An arginine stood out in the middle of the target site, its positive charge beside a patch of leucines. The target was an HPt domain-containing protein from Pseudorhodoferax sp. Leaf274, and the binder was a 64-residue helical miniprotein. All structures and binding outcomes here were computed, and none was measured.

Target sequence: MPVSFSLGLYRCVRDPALYMRLLMRFLTTRLTMPQDIHRLWSQGEQEEARRVVHSAISSLGTIGALPLADVARALHVAMSSDPAGVPAQLDAFTREHALAVAAIRQYVERQG

Starting binder: QSFFDYFMKTYSTSPKEDYESLKRRLERTKKSGDSEEIKNLKKILEFFKDEIDEEEREEKEEEQ

Structure prediction before any mutation:
């Protein structure tokens, strides 16, 4: 399950309108994250790529995207300690991000 | 045109408005003493703060 909507809703104090706003902000701000991270990393902007990944980890957990939060943490660690492993971790992040976005779009569409 | 695109443009509030509304809600909740709700609202405030900061960085980059 790429997103636990029950956990996200619980963390939004069981307020569906608030949770919807969180999900909409994620789709507005984080939609192109994998492409942005890949571009920054390949251009040698490694500190900025790492910052972008780090900035999202808490937010991903808050909305209930736990597998994506896990791969984001692993990617963040690799960016610091295993640069050769970053392409594989970025592939994993890209896959989980796509799954989370698809699930969130479907959830938002059912609510609207 | 997709319903999703229309919904995103029409019904989104600004993250600053959401942040301020949640700050007021947190202050009310502190009076009730519900520690779990207080913890959760603080995490939600962090969410919107991070979104505001990211949006402001993007705006500065576009102005360059």
């Amino acid at each position: 399950m790429p997103v636990s909507f029950s956990l996200g809703l619980y963390r939004c104090v069981r307020d569906p309108a608030l949770y919807m706003r969180l999900l909409m902000r994620f789709l507005t701000t984080r939609l192109t994250m994998p492409q942005d991270i890949h571009r920054l990393w390949s251009q040698g902007e490694q500190e900025e790529a790492r910052r972008v990944v780090h900035s999202a980890i808490s937010s991903l957990g808050t909305i209930g995207a736990l597998p994506l939060a896990d791969v984001a943490r692993a990617l963040h660690v690799a960016m610091s300690s295993d640069p050769a492993g970053v392409p594989a971790q970025l592939d994993a992040f890209t896959r989980e991000h796509a799954l989370a976005v698809a699930a969130i779009r479907q959830y938002v569409e059912r609510q609207g | 045109q997709s319903f999703f695109d229309y919904f995103m443009k029409t019904y989104s509030t600004s993250p600053k408005e959401d942040y301020e509304s949640l700050k007021r809600r947190l202050e009310r909740t502190k009076k009730s003493g519900d520690s779990e709700e207080i913890k959760n609202l603080k995490k939600i405030l962090e969410f919107f703060k991070d979104e505001i900061d990211e949006e402001e960085r993007e705006e500065k980059e576009e102005e360059q």

Each step edited the parent, meaning the best design up to that point. Residues belong to the binder unless marked as the target's.

## Step 1

With p.Glu51Phe/p.Glu54Lys, predicted binding dropped. In the parent, Glu51 had hydrogen-bonded to target Thr29 and formed a salt bridge with target Arg30, while Glu54 paired with target Arg51. The variant could not be placed reliably. Removing both acids and adding a positive charge probably suited this basic patch poorly.

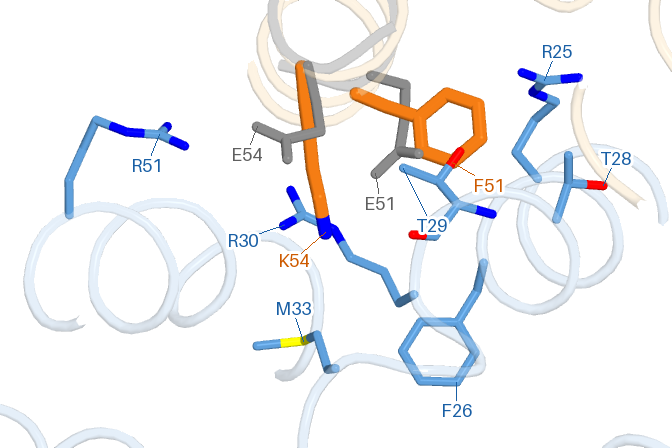
p.Glu51Phe/p.Glu54Lys overlaid on the parent's pose near target Thr29, Arg30 and Arg51, with old side chains gray, new ones orange and target residues blue. In every panel, a dashed line is a polar contact in that particular model; the text counts only contacts that most of the models share.

## Step 2

The modelled grip of p.Phe7Tyr/p.Glu46Gln/p.Glu55Arg neither tightened nor loosened, so the parent stayed. Phe7 had rested on target Met24, Glu46 had grazed target Ser58, and Glu55 had paired with target Arg25. None of the replacements made a lasting contact. Glu51 switched from target Arg30 to Arg25, perhaps covering for the lost acid.

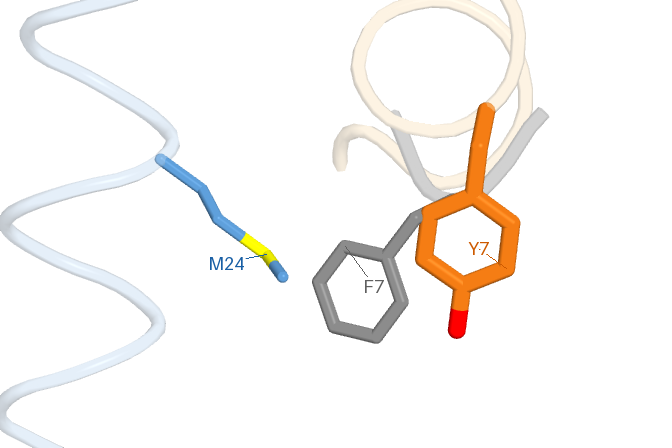
p.Phe7Tyr beside target Met24.

## Step 3

Binding was evaluated for p.Phe7Trp/p.Met8Tyr/p.Arg57Phe, which hurt it in the model. Phe7 and Met8 had shared target Met24, with Met8 also reaching target Thr28, and Arg57 had sat near the like charge of target Arg51. No dependable pose emerged. The larger rings on helix 1 may have crowded the surface, outweighing any relief from repulsion.

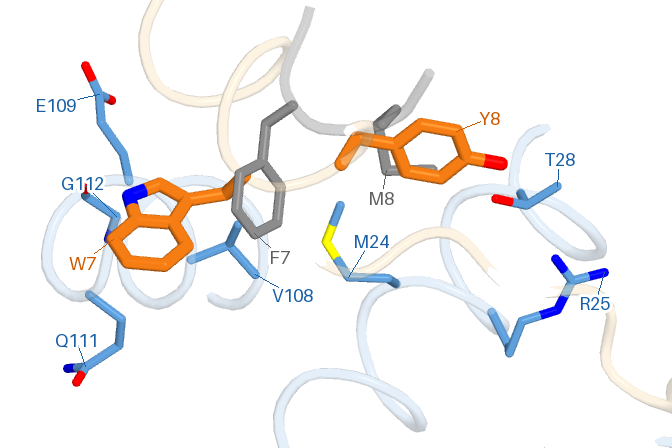
p.Phe7Trp/p.Met8Tyr overlaid on the parent's pose near target Met24, Thr28 and Val108.

## Step 4

For p.Pro15Glu/p.Glu55Trp, the predicted change in binding was a decrease. Both original residues had engaged target Arg25, Pro15 by packing and Glu55 by charge. The variant's placement was uncertain, so there was no evidence that the new glutamate could take over the salt bridge.

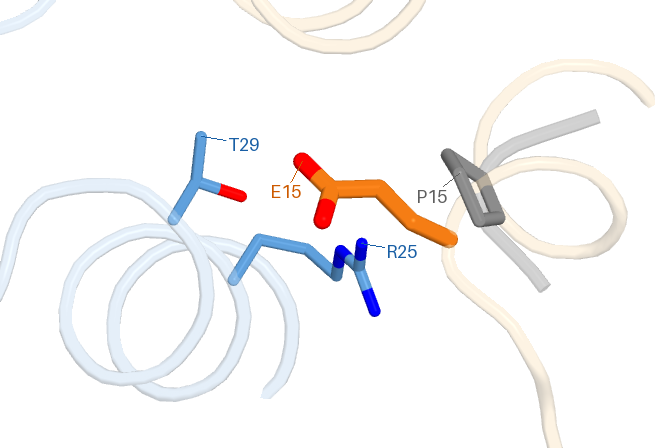
p.Pro15Glu overlaid on the parent's pose beside target Arg25 and Thr29.

## Step 5

p.Glu51Ile was tried, and predicted binding held steady. Isoleucine still lay against target Arg25 and Thr29 but gave up the hydrogen bond and the salt bridge to target Arg30. Meanwhile Asp18 picked up target Arg25, and Phe47 reached target Phe26. The charge at 51 therefore seemed dispensable when packing was preserved. The edit was not kept.

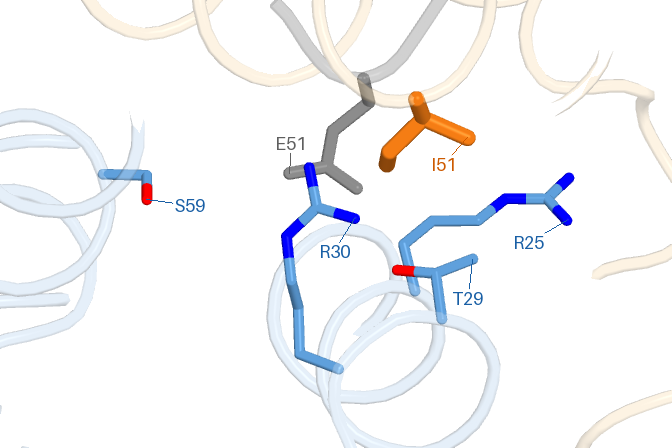
p.Glu51Ile among target Arg25, Thr29 and Arg30.

## Step 6

The computed grip of p.Arg25Val/p.Glu51Ala loosened, and its pose was unresolved. Valine could not reproduce the salt bridge from binder Arg25 to target Asp15. Alanine offered neither glutamate's polar bonds nor isoleucine's bulk against target Thr29. Either loss could have been responsible.

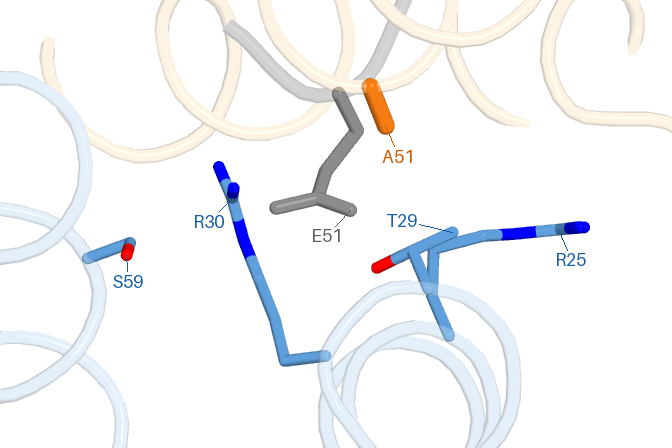
p.Glu51Ala near target Arg25, Thr29 and Arg30.

## Step 7

On evaluation, p.Asn40Gln helped predicted binding and became the parent. Asparagine had leaned on target Arg11. Glutamine, one methylene longer, hydrogen-bonded to the backbone of target Tyr10 and touched target Val13. The extra reach probably explained the gain, which came despite lost packing at Phe4, Thr13 and Glu36.

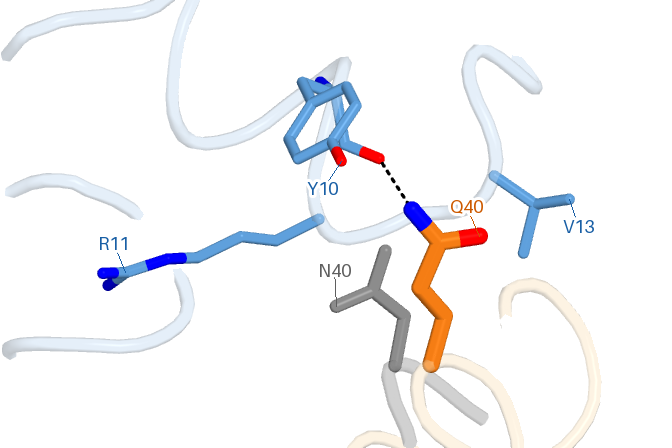
p.Asn40Gln beside target Tyr10, Arg11 and Val13.

## Step 8

For p.Phe7Leu/p.Pro15Ala, computed binding increased, and both edits were carried forward. In this parent, Phe7 had spanned target Met20, Met24, Val108 and Gly112, whereas leucine touched only Val108. Ala15 retained proline's contact with target Arg25. Tyr11 settled onto target Met24 and Glu54 paired with target Arg30, so the benefit may have come indirectly, through a shift in fit.

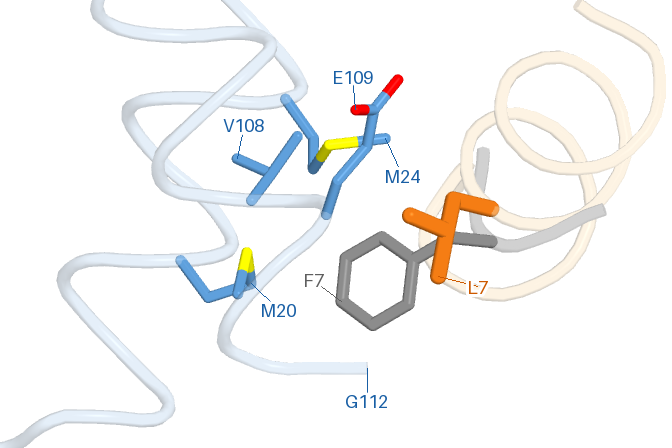
p.Phe7Leu near target Met20, Met24, Val108 and Gly112.

## Step 9

With p.Tyr11Leu/p.Asp18Glu/p.Asp50Asn/p.Arg57Lys, modelled binding rose, giving a new parent. Tyr11 had covered target Met20 and Met24, while leucine lay along target Arg21, Met24 and Arg25. Glu18 kept the salt bridge to target Arg21 and added packing against it.

Asp50 had only brushed the surface, but asparagine, whose amide can donate hydrogen bonds, bonded to target Ser59 and the backbone of target Ser55. Lys57 kept the pairing with target Glu48, lost that with target Asp36 and escaped the like charge of target Arg39. No single edit could be credited.

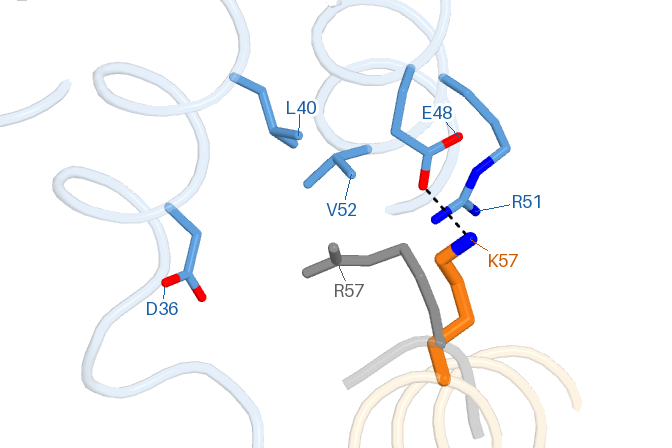
p.Arg57Lys near target Asp36, Glu48 and Arg51.

## Step 10

The predicted grip of p.Ala15Tyr/p.Leu22Gln loosened sharply, leaving no trustworthy pose. Ala15 had sat against target Arg25, and binder Leu22 against target Leu18. Tyrosine may have been too large for a spot that accepted proline and alanine, and glutamine brought a polar group to a hydrophobic contact.

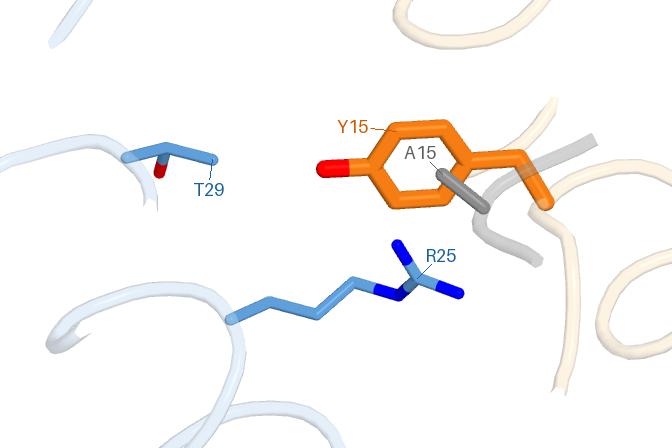
p.Ala15Tyr beside target Arg25 and Thr29.

## Step 11

When p.Ser14Glu was evaluated, it hurt predicted binding badly. The loop serine had just reached target Arg25, and glutamate found no stable partner despite its complementary charge. Farther off, Phe3 lost target Leu27, Arg105 and Glu109, while Leu11 and Glu18 gained contacts. A disturbed loop might have shifted helix 1, but the local contacts did not explain so large a loss.

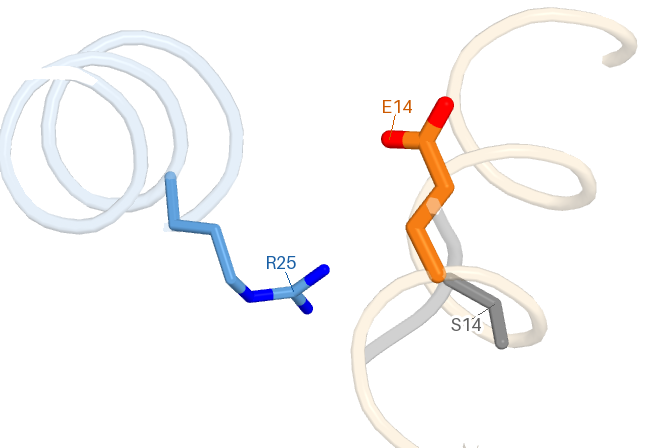
p.Ser14Glu beside target Arg25.

## Step 12

For p.Lys43Gly/p.Ile44Val, the computed change was an increase, and the pair entered the parent. Position 43 skimmed target Thr62 before and after, and valine kept isoleucine's contacts with target Cys12, Leu18 and Leu22. Phe47 and Phe48 each lost some packing. The contacts did not account for the gain, though shedding a positive charge near a basic surface may have helped.

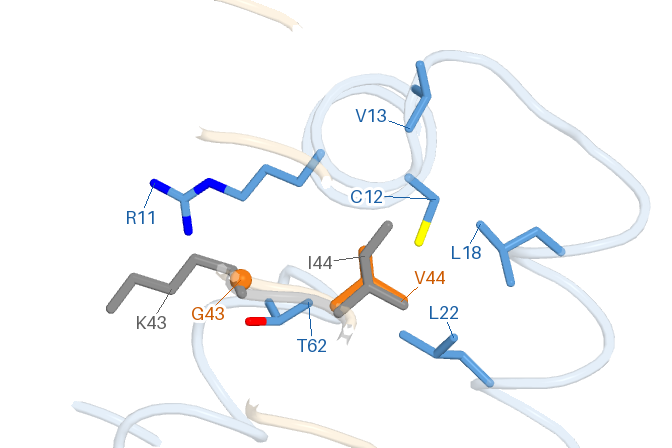
p.Lys43Gly/p.Ile44Val near target Cys12, Leu18, Leu22 and Thr62.

## Step 13

p.Phe3Leu/p.Arg25Lys/p.Phe47His/p.Glu55Gly was tried, and modelled binding fell steeply. Leu3 held target Val108 and Glu109 but lost target Leu27 and Arg105. Lys25 failed to keep the salt bridge to target Asp15, and Gly55 gave up the one to target Arg25. His47 gained a hydrogen bond to target Ser59 but lost target Ile63. That one polar gain apparently could not offset the scattered losses.

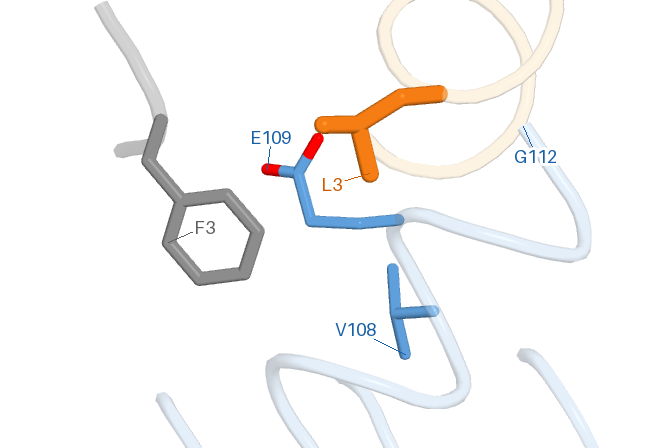
p.Phe3Leu near target Val108 and Glu109, with the parent overlaid on the new pose.

## Step 14

The modelled grip of p.Glu18Arg/p.Glu55His loosened greatly, and the binder had no clear placement. The two glutamates had paired with target Arg21 and Arg25, respectively. Since losing the acid at 55 had been tolerated in step 2, the charge reversal facing target Arg21 was the likelier cause, although it was never tested alone.

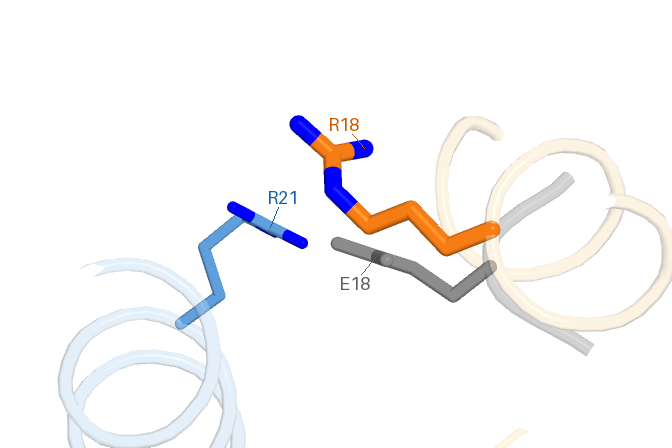
p.Glu18Arg overlaid on the parent's pose beside target Arg21.

## Step 15

Binding was evaluated for p.Leu7Lys/p.Glu46Gln/p.Glu54His, which improved the prediction and replaced the parent. Lys7 kept leucine's contact with target Met24 but not Leu27, and Gln46 lost glutamate's hydrogen bond to target Ser58. His54 traded a salt bridge with target Arg51 for packing against target Arg30 and a hydrogen bond to the backbone of target Thr29. Asn50 added a backbone hydrogen bond with target Arg30. The closer fit around Thr29 and Arg30 plausibly outweighed the losses.

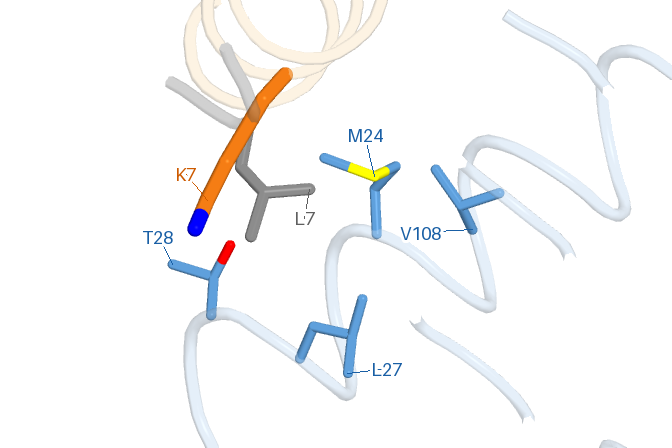
p.Leu7Lys near target Met24, Leu27 and Thr28.

## Step 16

For p.Glu18Asp/p.Arg25Asn/p.Glu37Leu/p.Phe48Val, predicted binding showed a large decrease. Asp18 paired with both target Arg21 and Arg25, and Leu37 kept the contact with target Val13. However, Asn25 lost target Asp15 and Val13, and Val48 no longer reached target Arg25, merely grazing target Leu22. The shortened side chains at 25 and 48 were the likeliest causes.

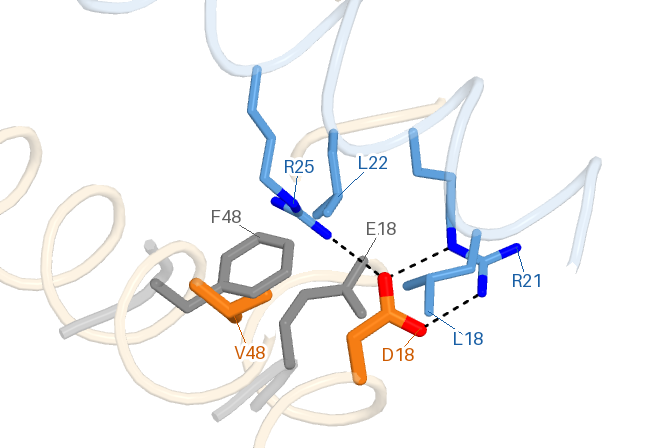
p.Glu18Asp/p.Phe48Val near target Leu18, Arg21, Leu22 and Arg25.

## The final design

The best design came from step 15 and combined the edits of steps 7, 8, 9, 12 and 15. Its predicted binding was far better than that of the starting binder, and its interface was modelled with confidence.

Final binder: QSFFDYKMKTLSTSAKEEYESLKRRLERTKKSGDSEEIKQLKGVLQFFKNEIDHEEKEEKEEEQ

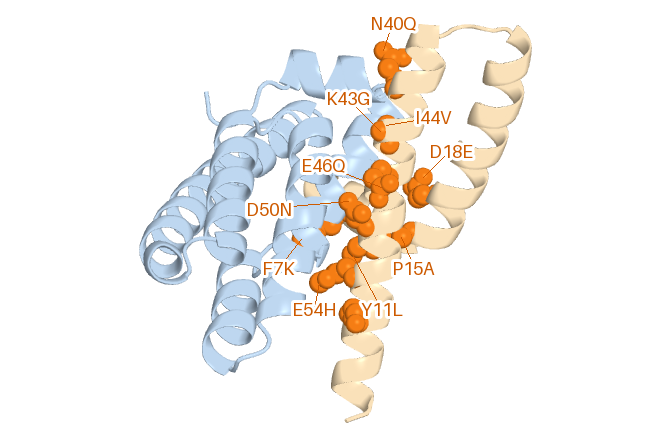
The final complex, with the target pale blue, the binder pale orange and side chains that differ from the start as orange spheres.

## What the predictions favored

The predictions favored acids facing the target's arginines: Glu18 at Arg21, Glu51 at Arg30 and Glu55 at Arg25, although the last two could each be spared in some settings. Binder Arg25 supplied the opposite charge for target Asp15, and every variant that replaced it fared worse, always with other edits present. Lys57 paired with target Glu48.

Hydrophobic side chains at 22, 44 and 47 covered target Leu18, Leu22 and Ile63, while Phe48 and a compact residue at 15 flanked target Arg25. Glutamine at 40, asparagine at 50 and histidine at 54 reached the target's backbone, with Gln40 the only gain isolated by a single edit. Position 7 did not need an aromatic ring.

The clearest thing to avoid was glutamate at 14. Combined edits also argued against a positive charge at 18, bulk at 15, large rings together at 7 and 8, and polar or smaller replacements at 22, 47 and 48.